# Designing a minibinder against V-type ATP synthase subunit D

The target was V-type ATP synthase subunit D from Solanum.

Target sequence: MQIYVIHEIIRIFKYNILSNRRVNALVNVVKPRLENTVLYFKGELDELERENFFRLKKIQGYKKREIEKQMAAARLYAVKKAVEDISLKRGISLGSAYNLLSHVSQKDEDIVF

Starting minibinder: DDDDDDDEILSALEQAEQQLEIIKKLAKIVKKTGDPDAKRIVKRSLRNVLYKVIIIFNAAVNQ

The predicted pose of the binder on its target:
Amino acid sequence: MQIYVIHEIIRIFKYNILSNRRVNALVNVVKPRLENTVLYFKGELDELERENFFRLKKIQGYKKREIEKQMAAARLYAVKKAVEDISLKRGISLGSAYNLLSHVSQKDEDIVF
Amino acid sequence: DDDDDDDEILSALEQAEQQLEIIKKLAKIVKKTGDPDAKRIVKRSLRNVLYKVIIIFNAAVNQ
Repeated sequence: MQIYVIHEIIRIFKYNILSNRRVNALVNVVKPRLENTVLYFKGELDELERENFFRLKKIQGYKKREIEKQMAAARLYAVKKAVEDISLKRGISLGSAYNLLSHVSQKDEDIVF
Repeated sequence: DDDDDDDEILSALEQAEQQLEIIKKLAKIVKKTGDPDAKRIVKRSLRNVLYKVIIIFNAAVNQ
């Protein structure tokens, strides 16, 4: 049902009231068509809500993955800084400092793997 | 009493007609842009106007 048809129905209804005419017959003919149009829009709106829900879920999953990547990068940077600090303090190579750090954190290494 | 009821129904119909005019203008703009969020708003607004018209019809029949 087009918007202009709905508008025309309202105009006819107003005209019958202003002319002091009974509107019961008009309402009984027109009301089922309006009710069917409401059901049509309800169906379209429900479908749009389902599509929007799945789209938002996809975006949420992408954002969660990006946060996990950022946290993983932050952990790697923290390890790098810890290795650099050990290397500087003890005057040893970065590889030796990494091995020393890995020995202290052996429990965590087992969990990762 | 009957005249007061008719004036109230006419006022409600005029209000629904004004809302419908706004929705018609919005629908033309949305049709050109194709924005799905705006399409949803227009369809929801139109459905709400139809619900209001159905309620007004029921009141006019006095049942």

All structures and binding effects described here were predicted by computation, not measured.

## The edges of the interface

Trial 1 changed binder Asp6 to Glu, Leu10 to Ala and Leu46 to Ser, and ranked about level with the starting design, which was kept. Positions 6 and 10 lost their hold on the target patch around Ile17, while Ser46 kept target Phe41 but lost Ile3. Binder Lys39 newly reached target Leu48, perhaps offsetting some of this.

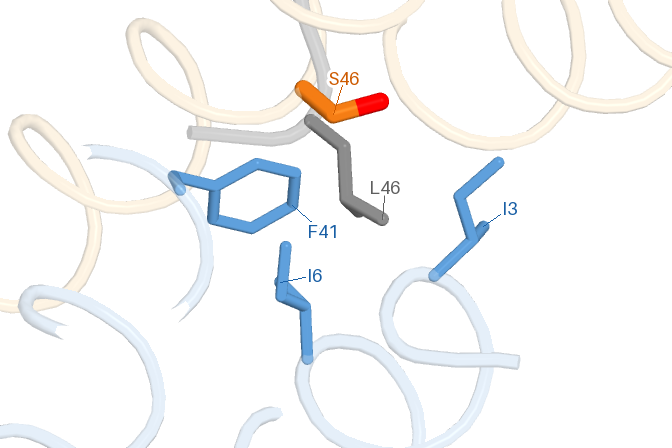
Leu46 to Ser near target Ile3, Ile6 and Phe41, with the old side chain gray, the new one orange and target residues blue. Here and below, any dashes link polar atoms that lie close in one sampled model; the description keeps to bonds found in a majority of the models.

## Helix 2 beside target Phe41 and Leu45

In trial 2, binder Arg44 to Glu was computed to be unfavorable. The arginine had rested against target Leu45, and the variant could not be placed reliably. A shorter, negative side chain may suit this acid-rich stretch of the target poorly.

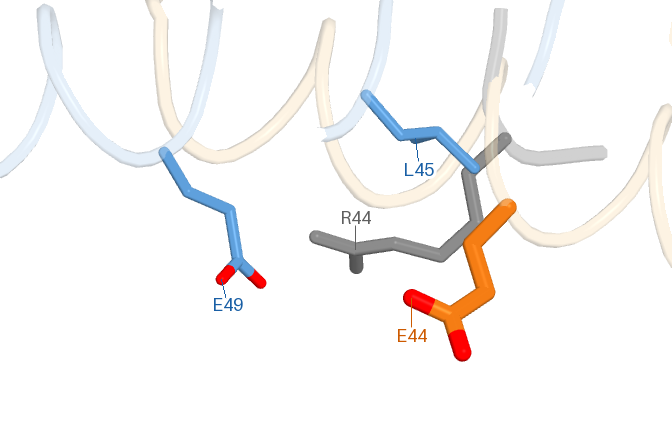
Arg44 to Glu near target Leu45 and Glu49.

Trial 3, binder Arg47 to His, ranked worse. Arginine had lain across target Val38, Phe41 and Leu45, a reminder that its long carbon stem can serve as a hydrophobic surface. Histidine probably could not span that patch, though its position was uncertain.

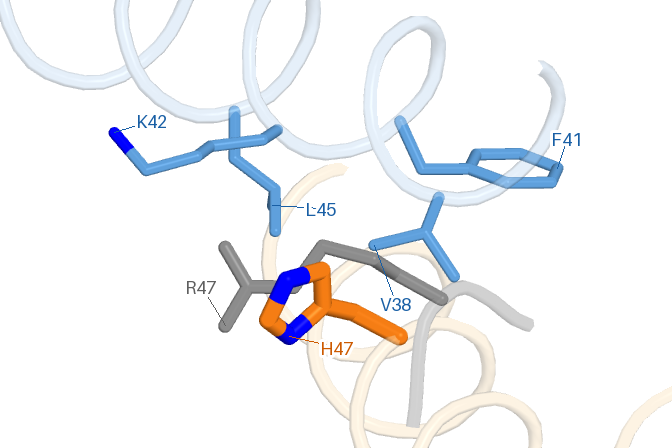
Arg47 to His near target Val38, Phe41, Lys42 and Leu45.

Changing binder Lys43 to Arg in trial 4 was computed to be unfavorable. Lysine had touched target Phe41 and Leu45 and formed a salt bridge with Glu44. Arginine kept the charge but gave no dependable complex, so its bulkier tip may have been the difficulty.

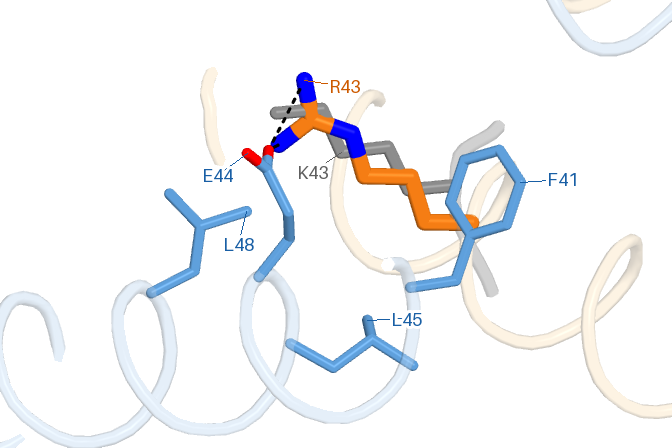
Lys43 to Arg near target Phe41, Glu44, Leu45 and Leu48.

## The middle of the binding face

Trial 5 changed binder Leu20 to Pro and ranked far worse. Leucine had nestled against target Ile3, Ile6 and His7, and the variant had no convincing binding mode. Proline has little reach and cannot donate a backbone hydrogen bond, so it may have disturbed both this packing and helix 1.

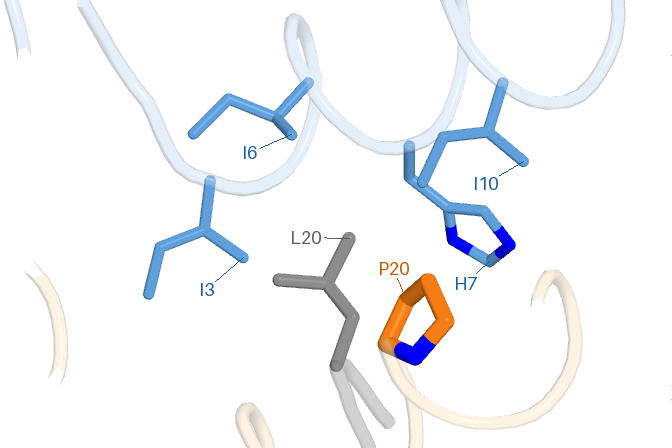
Leu20 to Pro, overlaid on the earlier pose, near target Ile3, Ile6, His7 and Ile10.

Trial 6 combined binder Leu13 to Arg, Leu50 to Met and Asn58 to Lys, a set computed to be strongly unfavorable. Leu13 had covered target Ile10, Phe13 and Lys14, Leu50 had met Ile6, Thr37, Val38 and Phe41, and Asn58 had hydrogen-bonded to Lys31. Placing positive charges beside target lysines could have been costly, but the complex was uncertain and no single mutation could be blamed.

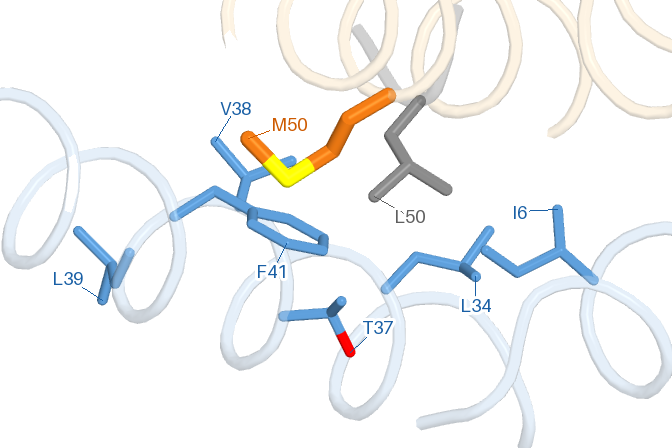
Leu50 to Met, overlaid on the earlier pose, near target Ile6, Thr37, Val38 and Phe41.

With binder Leu20 to Ile, trial 7 ranked worse. The model could not settle on a replacement for leucine's fit against target Ile3, Ile6 and His7. Isoleucine is equally large but branches nearer the backbone, which suggested that shape mattered here.

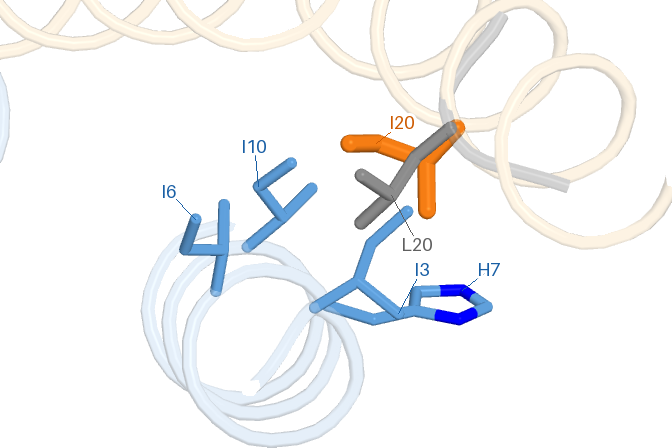
Leu20 to Ile near target Ile3, Ile6, His7 and Ile10.

## Contacts along both helices

In trial 8, binder Lys43 to Pro was computed to be favorable, and the variant became the best design so far. Proline gave up the salt bridge and lay against target Glu44 and Leu45. Elsewhere, binder Ile9, Glu17 and Lys39 gained contacts with target Ile17, Ile10 and Leu48, respectively, while some contacts with His7 were lost. Given the arginine result, compactness may have mattered more than charge, although proline usually strains a helix.

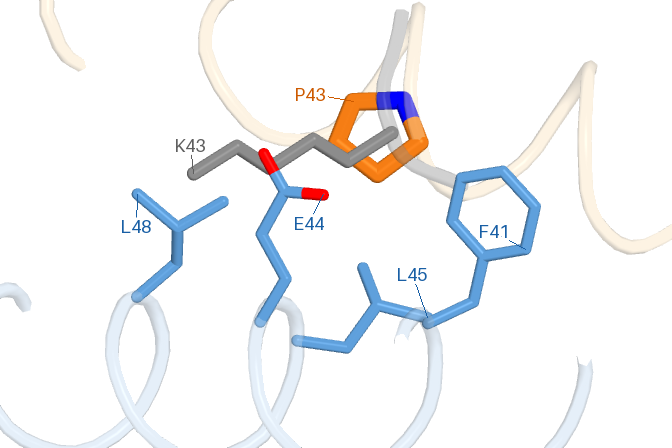
Lys43 to Pro near target Phe41, Glu44, Leu45 and Leu48.

Trial 9 changed binder Ile9 to Leu, Leu13 to Ile and Asp37 to Glu, and ranked far worse than the Pro43 design. The original residues had met target Ile17, the patch around Phe13, and Arg55, respectively. With no trustworthy structure for the variant, the contacts did not explain why such conservative changes cost so much.

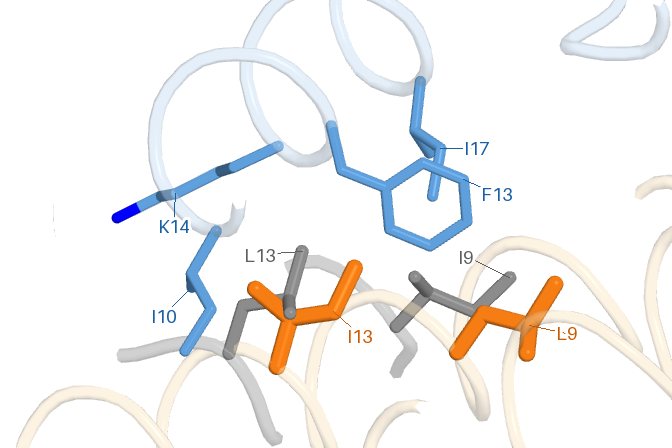
Leu13 to Ile and Ile9 to Leu near target Ile10, Phe13, Lys14 and Ile17.

Binder Leu20 to Phe, in trial 10, ranked worse. The ring kept target Ile6 and His7 and added Ile3, but binder Leu13 and Glu17 lost Ile10, and Arg47 lost Phe41. Despite some gains elsewhere, the larger side chain may have nudged its neighbors out of place, again pointing to a preference for leucine's shape.

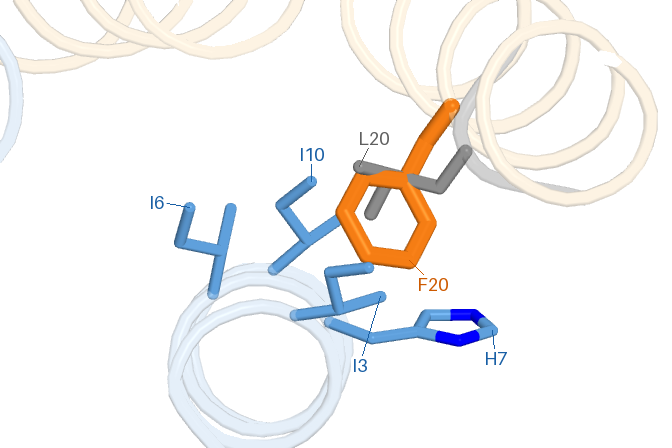
Leu20 to Phe near target Ile3, Ile6, His7 and Ile10.

## Around target Phe13

Trial 11, binder Phe57 to Met, was computed to be strongly favorable and gave the new best design so far. Methionine kept target Phe13, Val27, Val30 and Leu34, and exchanged Val23 and Leu26 for Lys31. Binder Val53 also reached target Leu34, and Glu17 regained its hydrogen bond to His7. A flexible chain probably fitted this hydrophobic pocket more comfortably than a rigid ring.

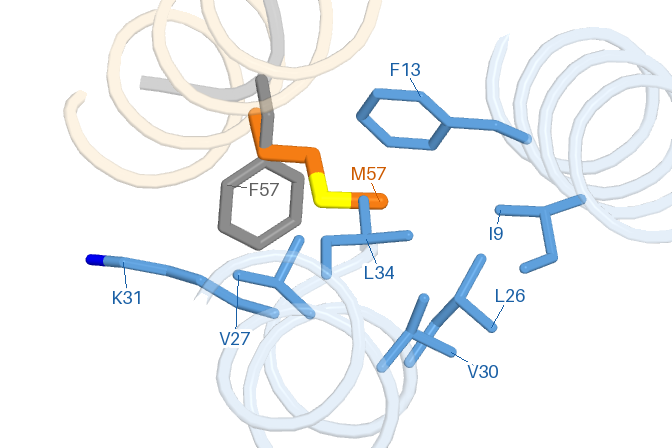
Phe57 to Met near target Phe13, Leu26, Val27, Val30, Lys31 and Leu34.

Changing binder Leu13 to Phe in trial 12 left the ranking about the same, so leucine stayed. The ring retained target Ile10, Phe13 and Lys14 and extended to Ile17. Meanwhile, binder Val53 lost target Leu34 and Ala60 lost target Phe13, possibly cancelling the gain.

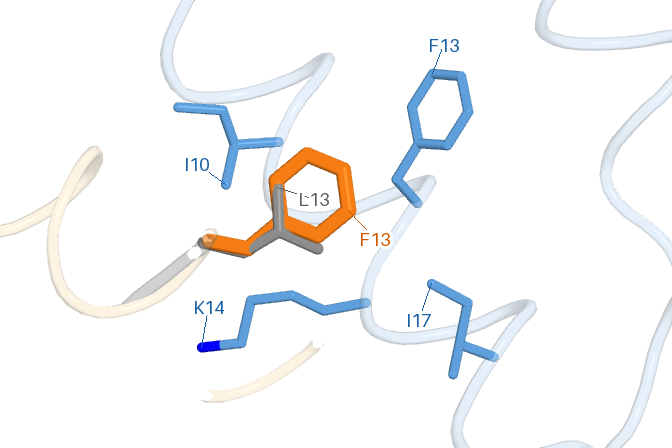
Binder Leu13 to Phe near target Ile10, Phe13, Lys14 and Ile17.

In trial 13, binder Met57 to Tyr ranked worse. Tyrosine picked up target Leu26 but lost Val27 and Val30, and binder Glu17 again let go of His7. New salt bridges elsewhere evidently did not compensate. Both aromatic residues had now trailed methionine, consistent with a pocket that preferred a slender, flexible occupant.

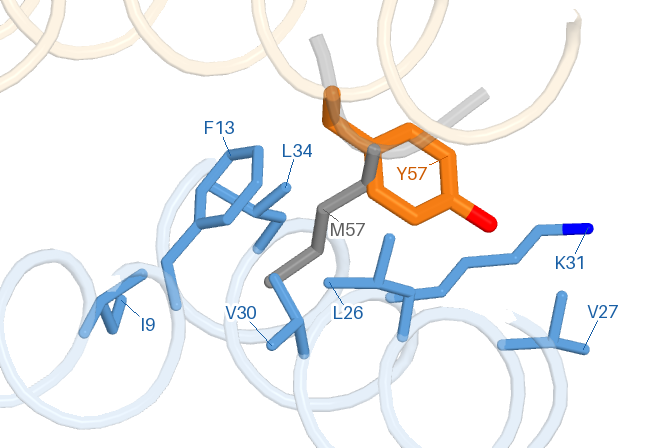
Met57 to Tyr near target Phe13, Leu26, Val27, Val30, Lys31 and Leu34.

## Polar contacts and the hydrophobic strip beside them

Trial 14, binder Glu17 to Asn, was computed to be roughly neutral and was not kept. Asparagine preserved the hydrogen bond to target His7 but lost the salt bridges to Arg11 and Lys14. Binder Glu14 paired with target Lys14 instead, which may have cushioned the loss.

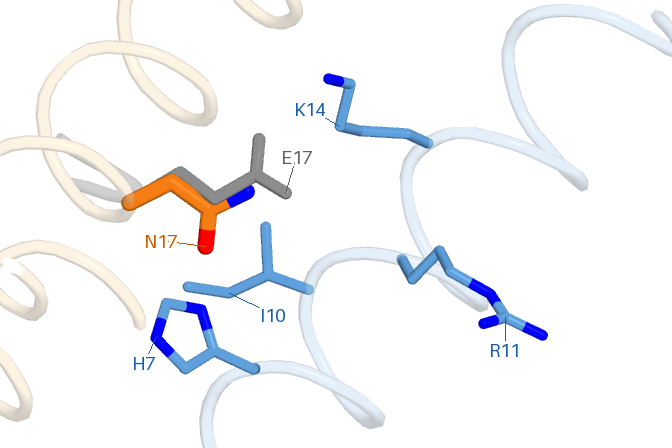
Glu17 to Asn near target His7, Ile10, Arg11 and Lys14.

Trial 15 brought together binder Asp6 to Lys, Tyr51 to Lys and Ile56 to Leu, and ranked better, becoming the best design so far. Lys6 stayed against target Ile17 and added a hydrogen bond to Asn20. Lys51 met target Val38 as tyrosine had, and position 56 still only grazed Phe13. Binder Arg47 shifted from target Leu45 toward Val38 and Lys42. The hydrogen bond may have helped, but none of these mutations was tested alone.

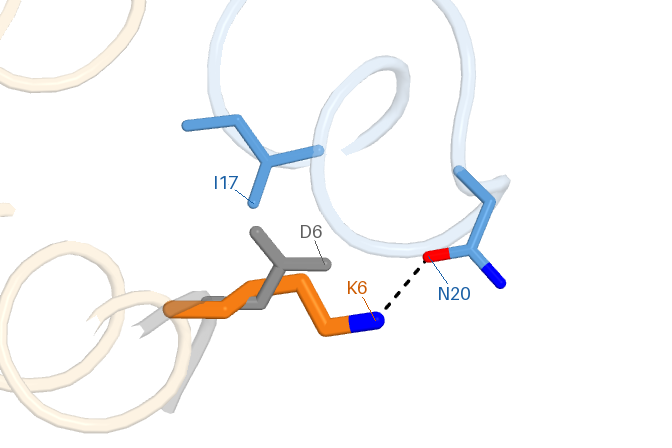
Asp6 to Lys near target Ile17 and Asn20, with the old binder overlaid on the new pose.

Binder Val53 to His, in trial 16, was computed to be strongly unfavorable. Valine had sat against target Ile10, and the variant's placement was unreliable. A larger, polar ring probably fitted badly in this hydrophobic spot.

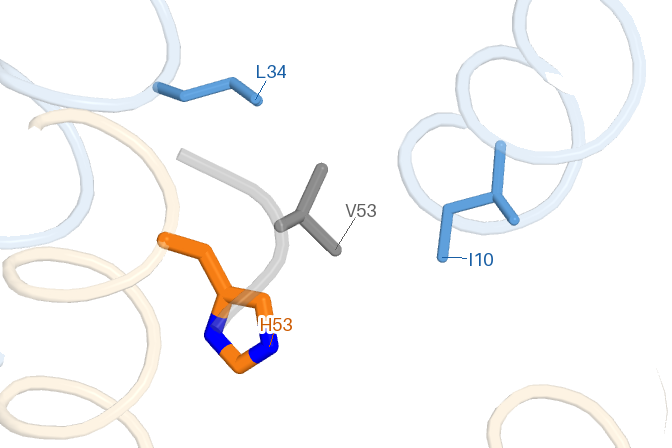
Val53 to His, overlaid on the earlier pose, near target Ile10 and Leu34.

Trial 17 changed binder Lys24 to Ala and ranked about the same, so lysine was retained. Alanine still touched target Ile3, suggesting that the long, charged chain contributed little. Binder Glu21 lost its hydrogen bond to target His7, while Val53 regained Leu34.

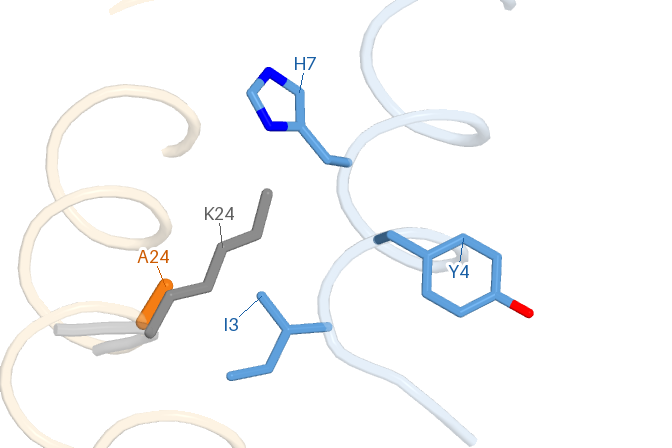
Lys24 to Ala near target Ile3, Tyr4 and His7.

## What this target wants from a binder

The best design overall came from trial 15 and carried Asp6 to Lys, Lys43 to Pro, Tyr51 to Lys, Ile56 to Leu and Phe57 to Met. It ranked far better than the start, and its interface was predicted with confidence.

Final sequence: DDDDDKDEILSALEQAEQQLEIIKKLAKIVKKTGDPDAKRIVPRSLRNVLKKVIILMNAAVNQ

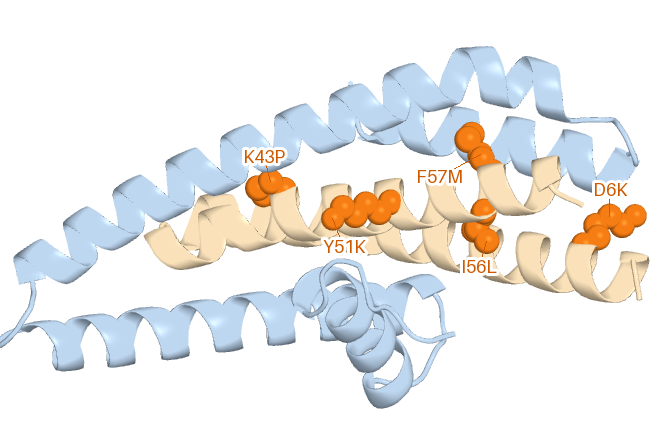
The final complex, with the target pale blue, the binder pale orange and side chains that differ from the start as orange spheres.

The predictions favored a hydrophobic core with carefully matched shapes. That meant flexible Met57 in the pocket of target Phe13, Val27, Val30 and Leu34, Leu20 against target Ile6 and His7, and small, nonpolar Val53 against target Ile10. Binder Leu13 and Leu50 also lay in this core, with phenylalanine tolerated at position 13.

Beside target Phe41 and Leu45, the predictions favored compact Pro43 and long arginines at binder positions 44 and 47. Binder Glu17 and Lys24 were more forgiving, while Lys6, Lys51 and Leu56 were supported only as a group.

The computed results argued against aromatic rings at binder position 57, proline, isoleucine or phenylalanine at 20, histidine at 47 or 53, glutamate at 44 and arginine at 43. Overall, they favored side chains that fitted well over those that simply added bulk or salt bridges.